Mutations in a minibinder against bacterial epoxyqueuosine reductase

The target was bacterial epoxyqueuosine reductase.

Target sequence: MIDSIVIKRKAVELGVDLVGIADLRRVNGIPTEPKELLEPFTNAVVIAVAISPEVFEQIKDAPTPLYVHHYQIANNLLDSINLQLQREILREGFRALAIPASVTVDKVNWMGHISHKAMAKAAGLGWQGKSLLLVTPKYGPRVRLATLLTNAPLDPDPLQPNRCGKCNKCQLACPAAAIKGVSWDDHPQSREEALHFSRCVEKLTNDFAKRPEIGKNICGVCISVCPWGKRR

Starting binder sequence: QSALERLADVLFVLGLELENLIEAIESQLDYMEEMREEAGGEDEDEIEAYNEEQEAAFLRYIKAQLKKIKRKVEEAYAELQ

Here is the predicted structure of the unmutated complex.
């Protein structure tokens, strides 16, 4: 028998730091590739792996090789765990599809198959902050996320309120000045409401990815300054 | 899966959920302290500061209650092992 308890227990045994269940009706209308991606499914299992706060202590105004490595390894762990959870659901006779943690399929709009951040919010793991990152209460934005779509009969988790409050640290620290500092109760109406996204993309592609020691479209500054991600 | 095995799985997951909630409250309390320290008392409304301290006190009380519940859940889980 497969249900939320079985899946959550298995995910924790496999090494996730957070797991939540989203009812896909909570994300009705989000962009997907392909557009019919969600049609066979009713729920999502969303998993998170936390990255050590010590990695972000190294980040001042630019990414580091240490963060590039931890970013990649965390995504690999998520993909491995997602595959194993997919197999458990398939064995029970349900449909399941593991969505890769970090794959861009729309290079024009910089989009994957789905927004893992939107799914994680819908799964109750956190809220989308002023930086548009998913912010978890336990780890702040220091998480990597992956989604597993399914039609298994799972129980959705309760949503988190937005807790950014008056803080603007991510806006002030952004090396691209891309974060507008706009607030919302639930979610922004668009990526452009939260960000001058082209500024972020230009900083990633024209600066950080061209640094030989980085070589990737990665940053981390808004993560490093978020008070919700500070070590306890 | 036997009924006892199912109950153990439920208690295990419940214990994890309680731990996450306790940690979330701790993060909220640390965030509130961080924002107060950075404000440095500049233009701080005495009524606002009083209300924020009352909220923090209530959160600490709730955290203590959740820790008691989590301990009981963990004890029950251990009895099933």
């Amino acid at each position: 028998m497969i249900d939320s308890i079985v899946i959550k227990r298995k995910a924790v045994e496999l090494g996730v730091d957070l797991v939540g269940i989203a009812d896909l009706r909570r994300v009705n209308g989000i962009p997907t590739e392909p557009k019919e991606l969600l049609e066979p499914f009713t729920n999502a299992v969303v998993i998170a792996v936390a990255i050590s706060p010590e990695v972000f202590e190294q980040i001042k105004d630019a990414p580091t090789p240490l963060y590039v490595h931890h970013y990649q390894i965390a995504n690999n762990l998520l993909d491995s765990i997602n595959l194993q959870l997919q197999r458990e659901i398939l064995r029970e006779g349900f449909r399941a599809l593991a969505i890769p943690a970090s794959v861009t399929v729309d290079k024009v709009n910089w989009m994957g198959h789905i927004s893992h951040k939107a799914m994680a919010k819908a799964a109750g793991l956190g809220w989308q902050g002023k930086s548009l990152l998913l912010v978890t209460p336990k780890y702040g934005p220091r998480v990597r996320l992956a989604t597993l779509l399914t039609n298994a009969p799972l129980d959705p988790d309760p949503l988190q309120p937005n807790r950014c409050g008056k803080c603007n640290k991510c806006q002030l620290a952004c090396p691209a000045a891309a974060i507008k500092g706009v607030s919302w109760d639930d979610h922004p109406q668009s990526r452009e409401e939260a960000l001058h996204f082209s500024r972020c993309v230009e900083k990633l592609t024209n600066d950080f990815a061209k640094r030989p020691e980085i070589g990737k479209n990665i940053c981390g500054v808004c993560i490093s300054v978020c008070p919700w991600g500070k070590r306890r | 899966q036997s009924a006892l095995e199912r109950l153990a799985d439920v208690l295990f997951v419940l214990g994890l959920e309680l731990e996450n909630l306790i940690e979330a409250i701790e993060s909220q309390l640390d965030y509130m302290e961080e924002m107060r320290e950075e404000a440095g008392g500049e233009d701080e409304d005495e009524i606002e500061a009083y209300n924020e301290e009352q909220e923090a006190a209530f959160l600490r009380y709730i955290k203590a209650q959740l820790k008691k519940i989590k301990r009981k859940v963990e004890e029950a889980y251990a009895e099933l092992q």

All structures and effects on binding described here were computed, and none has been checked by experiment.

The first variant combined Ala8Gln and Gln28Phe, and the calculation rated it about level with the starting design, its parent. On the binder's first helix, Ala8 had only grazed target Arg9, and glutamine there found no lasting partner. Binder Gln28 had rested against target Trp228, whereas phenylalanine merely brushed target Arg163. Elsewhere, binder Glu19 gained a salt bridge to target Lys138, and binder Tyr50 and Phe58 settled against target Gly165 and Arg163, respectively. Binder Met35 lost its contact with target Cys167, and binder Tyr77 its hydrogen bond to target Arg9. These gains and losses may have canceled out, and the parent was retained.

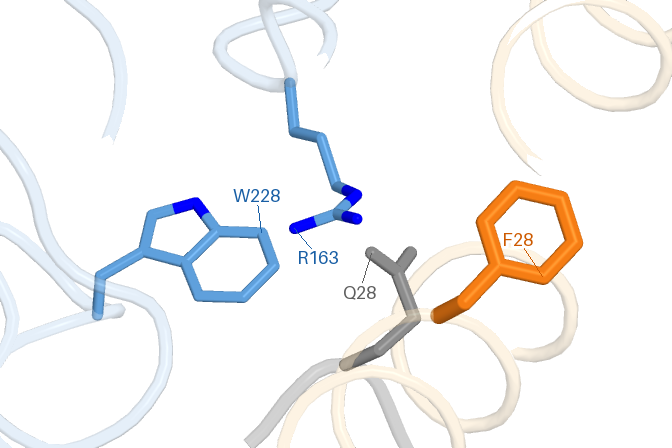
Binder Gln28Phe is shown with target Arg163 and Trp228, with the old side chain in gray, the new one in orange and the target's residues in blue. Dashes in these pictures mark polar contacts in a single prediction; the discussion ignores those that don't recur across predictions.

Ser27Asp together with Glu34Asp was strongly disfavored by the calculation. In the parent, Ser27 lay against target Trp228 and hydrogen-bonded to target Arg232 and the backbone of Pro137. Farther along the first helix, binder Glu34 formed a salt bridge with target Lys169. The variant could not be placed reliably on the target, so its contacts were unknown. Aspartate normally cannot donate a side-chain hydrogen bond as serine can, and it has less reach than glutamate. Either change might have done the damage, and both were dropped.

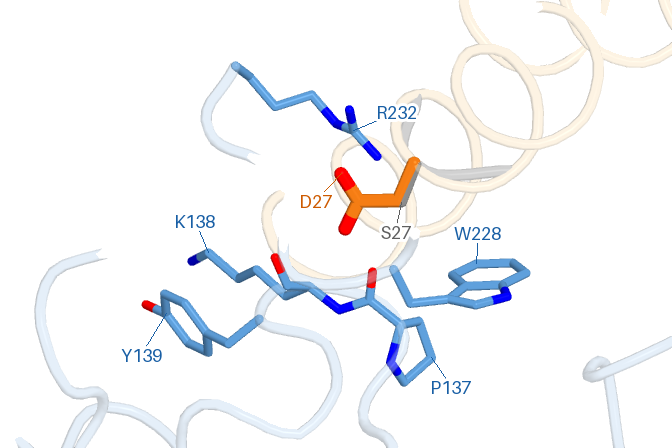
Binder Ser27Asp is shown with target Pro137, Lys138, Tyr139, Trp228 and Arg232, with the variant laid onto the parent's pose.

Glu26Gln made no appreciable difference to the prediction. Binder Glu26, on the first helix, had only skimmed target Arg232, and the neutral glutamine held no steady contact. There was apparently little to lose, and the parent stayed.

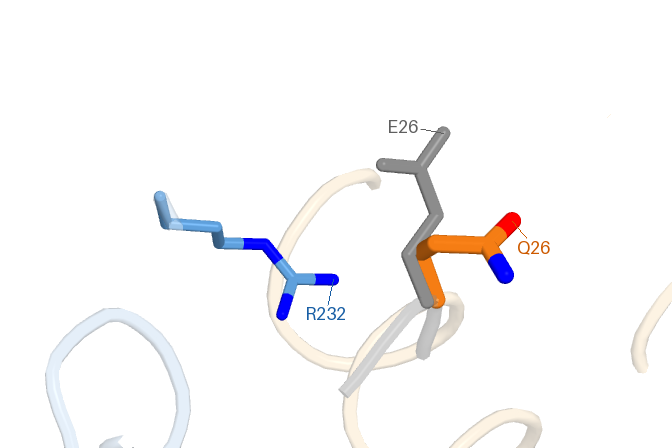
Binder Glu26Gln is shown with target Arg232.

The calculation disfavored Ala24Met. The methyl group of binder Ala24 had sat directly against target Pro137, and with methionine in its place no dependable bound arrangement emerged. A plausible reading was that the first helix passed too close to this target loop to accommodate a long side chain. The mutation was discarded.

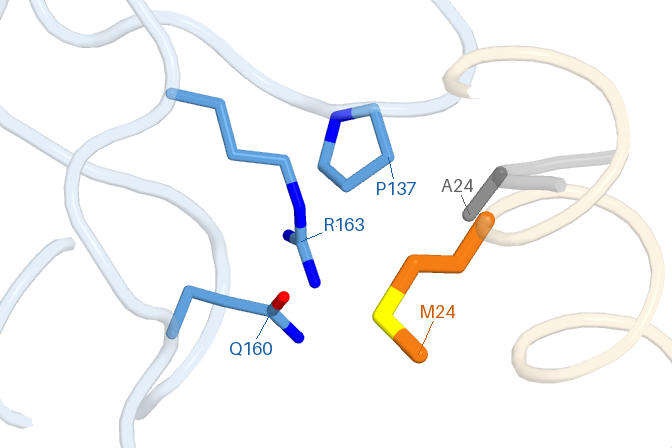
Binder Ala24Met is shown with target Pro137, Gln160 and Arg163.

The calculation favored Ala24Gly. Where alanine had pressed against target Pro137, glycine made only glancing contact. Glycine usually costs a helix some stability, and the reduced contact did not itself explain the gain. Taken with the methionine result, however, it suggested that space was tight here and that removing the side chain let neighboring residues fit better. This variant became the parent.

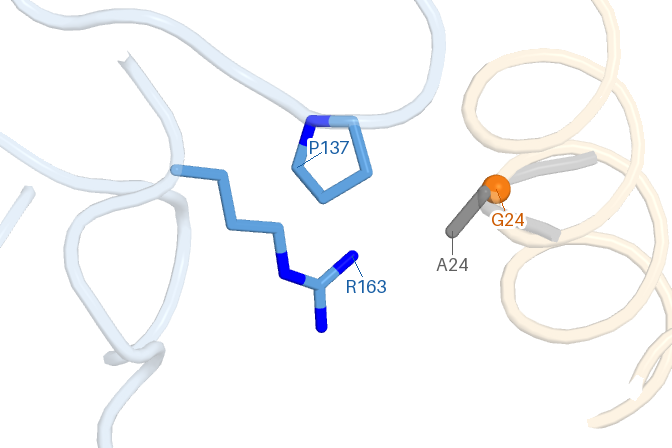
Binder Ala24Gly is shown with target Pro137 and Arg163.

Glu26Gln, tried on the new parent, was neither favored nor disfavored. In this background, binder Glu26 lay along target Arg231 and formed salt bridges with both it and Arg232. Glutamine kept none of these interactions. Exposed salt bridges often contribute little because water competes for the charges, which may explain why the loss was tolerated. Glu26 was retained.

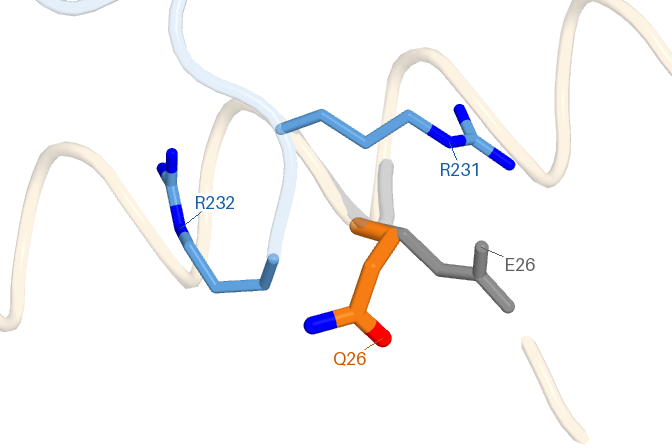
Binder Glu26Gln is shown with target Arg231 and Arg232.

Tyr31Phe was favored over the parent. Binder Tyr31, on the first helix, had leaned on target Pro227 and Trp228 while hydrogen-bonding to the backbone of target Cys164. Phenylalanine, which lacks the hydroxyl, gave up that bond but kept the ring contacts and also met target Cys167. This largely nonpolar patch seemed to suit a plain aromatic ring better than one with a polar tip. The mutation was carried forward alongside Ala24Gly.

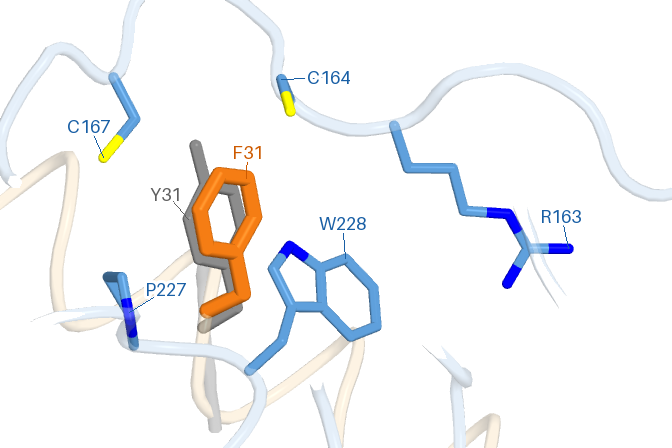
Binder Tyr31Phe is shown with target Arg163, Cys164, Cys167, Pro227 and Trp228.

A variant pairing Glu38Leu with Tyr77Arg was disfavored. Binder Glu38 had formed a salt bridge with target Lys169, which leucine scarcely reached. On the second helix, binder Tyr77 had hydrogen-bonded to target Arg9, whereas arginine made no stable contact, perhaps because the like charges repelled. Elsewhere, binder Glu46 replaced Glu48 as the partner of target Lys166, binder Tyr50 gained packing and a backbone hydrogen bond at target Gly165, and binder Glu26 let go of target Arg231. The lost polar interactions at the mutated positions were a likely cause, though their effects could not be separated. Neither mutation was kept.

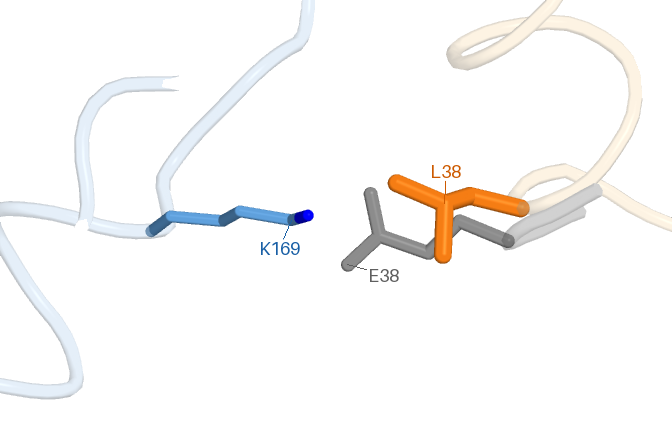
Binder Glu38Leu is shown with target Lys169.

With Phe12Trp, the calculation showed no clear preference. Both aromatic side chains, projecting from the binder's first helix, rested on Arg9 and Val12 of a target helix. The larger ring apparently fitted but found no additional partner, and Phe12 remained.

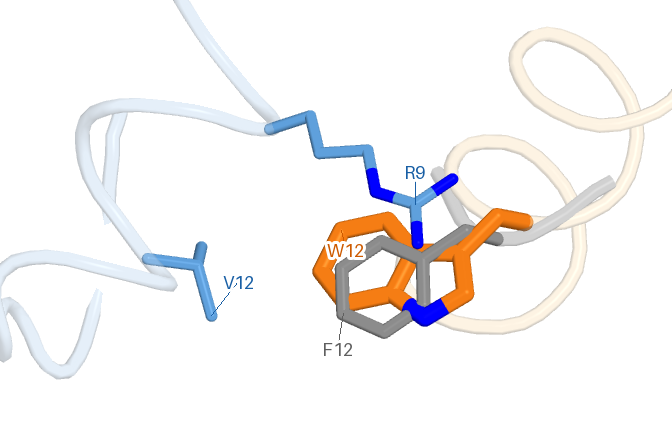
Binder Phe12Trp is shown with target Arg9 and Val12.

Glu23Asp together with Ser27Asn was favored by the calculation. Binder Glu23 had simply lain against target Lys138, while the shorter aspartate contacted target Lys138 and Arg232 and formed salt bridges with both. One helical turn away, binder Ser27 had hydrogen-bonded to the backbone of target Pro137 and touched Trp228. Asparagine preserved those interactions and added hydrogen bonds to the backbones of target Lys138 and Trp228. Its amide can both donate and accept, which probably suited these loop backbones. Neither mutation was tried alone, so the gain belonged to the pair, and both entered the parent.

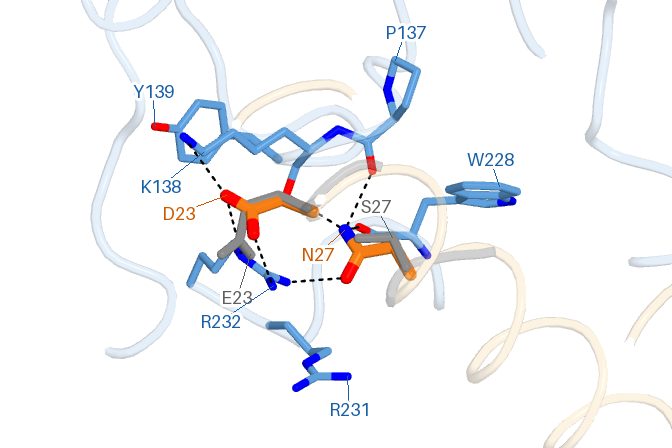
Binder Ser27Asn and Glu23Asp are shown with target Pro137, Lys138, Tyr139, Trp228, Arg231 and Arg232.

Combining Phe12Glu and Glu17Asp gave a disfavored variant. Binder Phe12 had covered target Arg9 and Val12, but glutamate made only slight contact with Arg9. Binder Glu17 had formed a salt bridge with target Lys8, despite lying near the negative target Asp157, and aspartate held no partner. The hydrogen bond from binder Tyr77 to target Arg9 also disappeared. Lost nonpolar packing, a shorter reach toward the lysine, or both could have been responsible. The parent was kept.

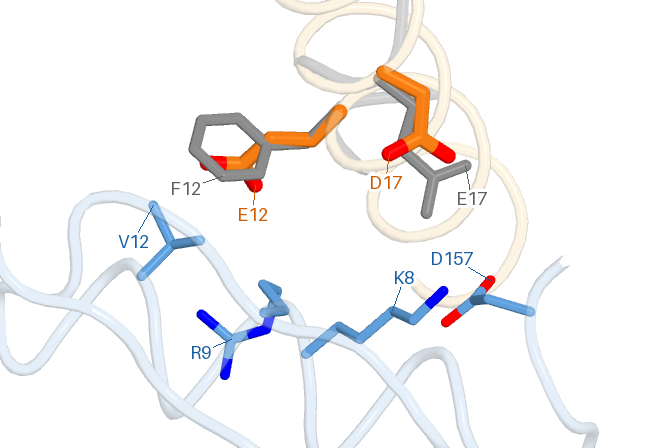
Binder Phe12Glu and Glu17Asp are shown with target Lys8, Arg9, Val12 and Asp157.

Gln54Lys with Glu74Asp left the prediction essentially unchanged. Both positions lay on the binder's second helix and had no persistent contact with the target before or after mutation, which probably explained the indifference. Neither change was adopted.

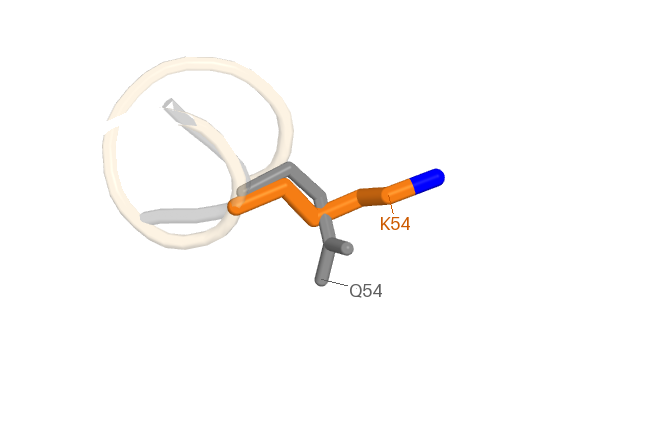
Binder Gln54Lys is shown, with no target residue near enough to be drawn.

Arg6Tyr with Gln54Lys came out about even with the parent. Near the start of the first helix, binder Arg6 had formed a salt bridge with target Asp3. Tyrosine hydrogen-bonded to that residue instead and spread over target Met1, Asp3, Ile5 and Val6. Binder Lys54 remained unengaged, while binder Gln28 gained a hydrogen bond to target Arg163. The new contacts may only have compensated for the lost charge pair, and the variant was set aside.

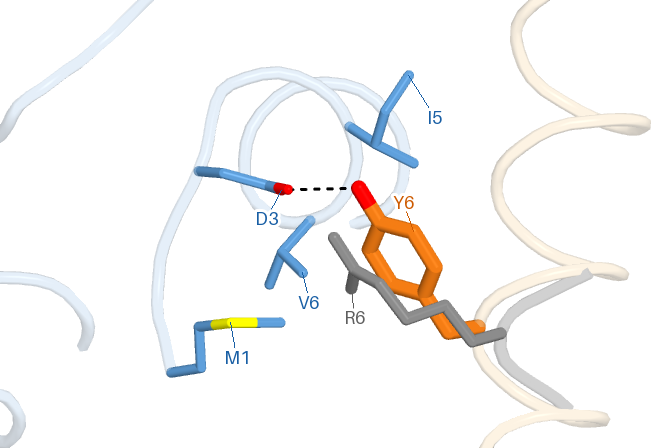
Binder Arg6Tyr is shown with target Met1, Asp3, Ile5 and Val6.

Glu26Gln, introduced into the current parent, was again neutral in the calculation. Binder Glu26 had a salt bridge to target Arg232, and glutamine had no steady partner, while binder Gln28 picked up packing and a hydrogen bond with target Arg163. The charge at position 26 again appeared dispensable, but the parent stayed as it was.

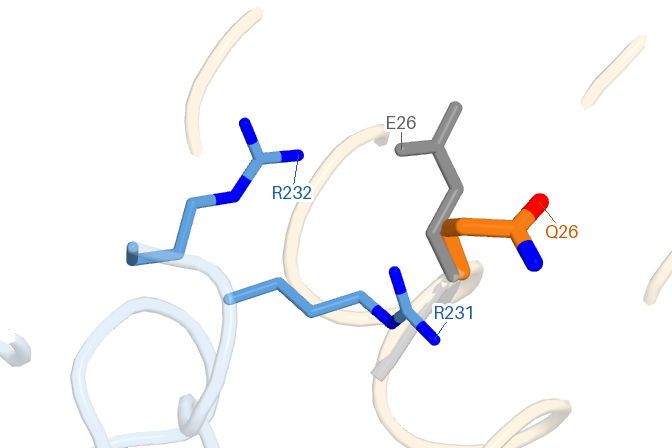
Binder Glu26Gln is shown with target Arg231 and Arg232.

Arg6Tyr with Tyr50Asp was neither favored nor disfavored by the calculation. Binder Tyr6 exchanged the arginine's salt bridge to target Asp3 for a hydrogen bond and lay against target Asp3 and Ile5. Position 50, on the binder's second helix, made no lasting contact as either tyrosine or aspartate. This looked like another even trade, and neither mutation was carried forward.

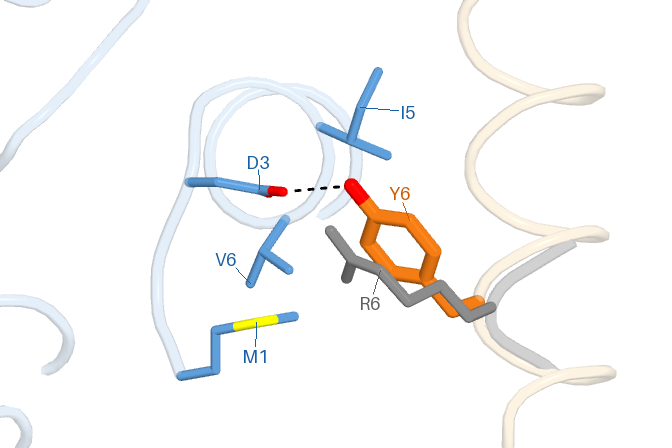
Binder Arg6Tyr is shown with target Met1, Asp3, Ile5 and Val6.

The best design overall carried Glu23Asp, Ala24Gly, Ser27Asn and Tyr31Phe. The calculation strongly favored it over the starting design, and its interface was predicted with confidence.

Final binder sequence: QSALERLADVLFVLGLELENLIDGIENQLDFMEEMREEAGGEDEDEIEAYNEEQEAAFLRYIKAQLKKIKRKVEEAYAELQ

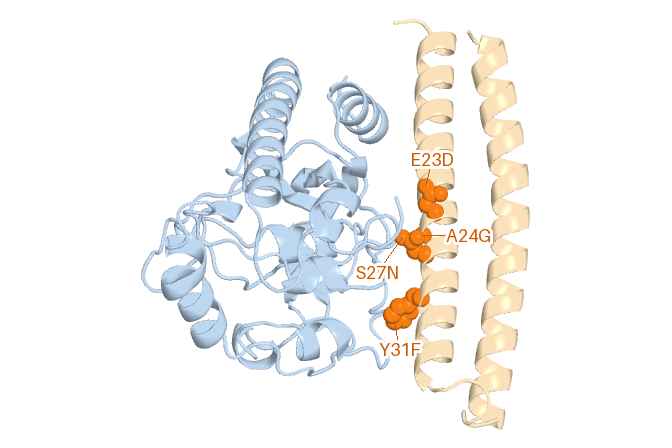
The whole final complex is shown with the target in pale blue, the binder in pale orange and the side chains that differ from the start as orange spheres.

The predictions favored a binder whose first helix carried most of the interface, and every gain came where that helix met the target's loops. They preferred glycine at binder position 24, beside target Pro137, and phenylalanine at position 31, against target Cys164, Cys167, Pro227 and Trp228. They also favored, as a pair, a short acidic side chain at binder position 23 for target Lys138 and Arg232 and a neutral amide at position 27 for the nearby target backbone.

The favored design also kept nonpolar binder residues at positions 10, 12, 13 and 16 against the target helix bearing Ile5 and Val12, with either phenylalanine or tryptophan acceptable at 12. Acidic binder residues met the target's positive charges, including Asp9 with Arg9, Glu17 with Lys8, and Glu34 and Glu38 with Lys169, although none of these was tested in isolation. The changes tried at binder positions 6, 26, 50, 54 and 74 offered no clear predicted benefit.

The calculations argued against a bulky side chain at binder position 24. Less certainly, because the mutations came in pairs, they argued against a negative charge at 12 or 27, shortening Glu17 or Glu34, leucine at 38, and arginine at 77 near target Arg9.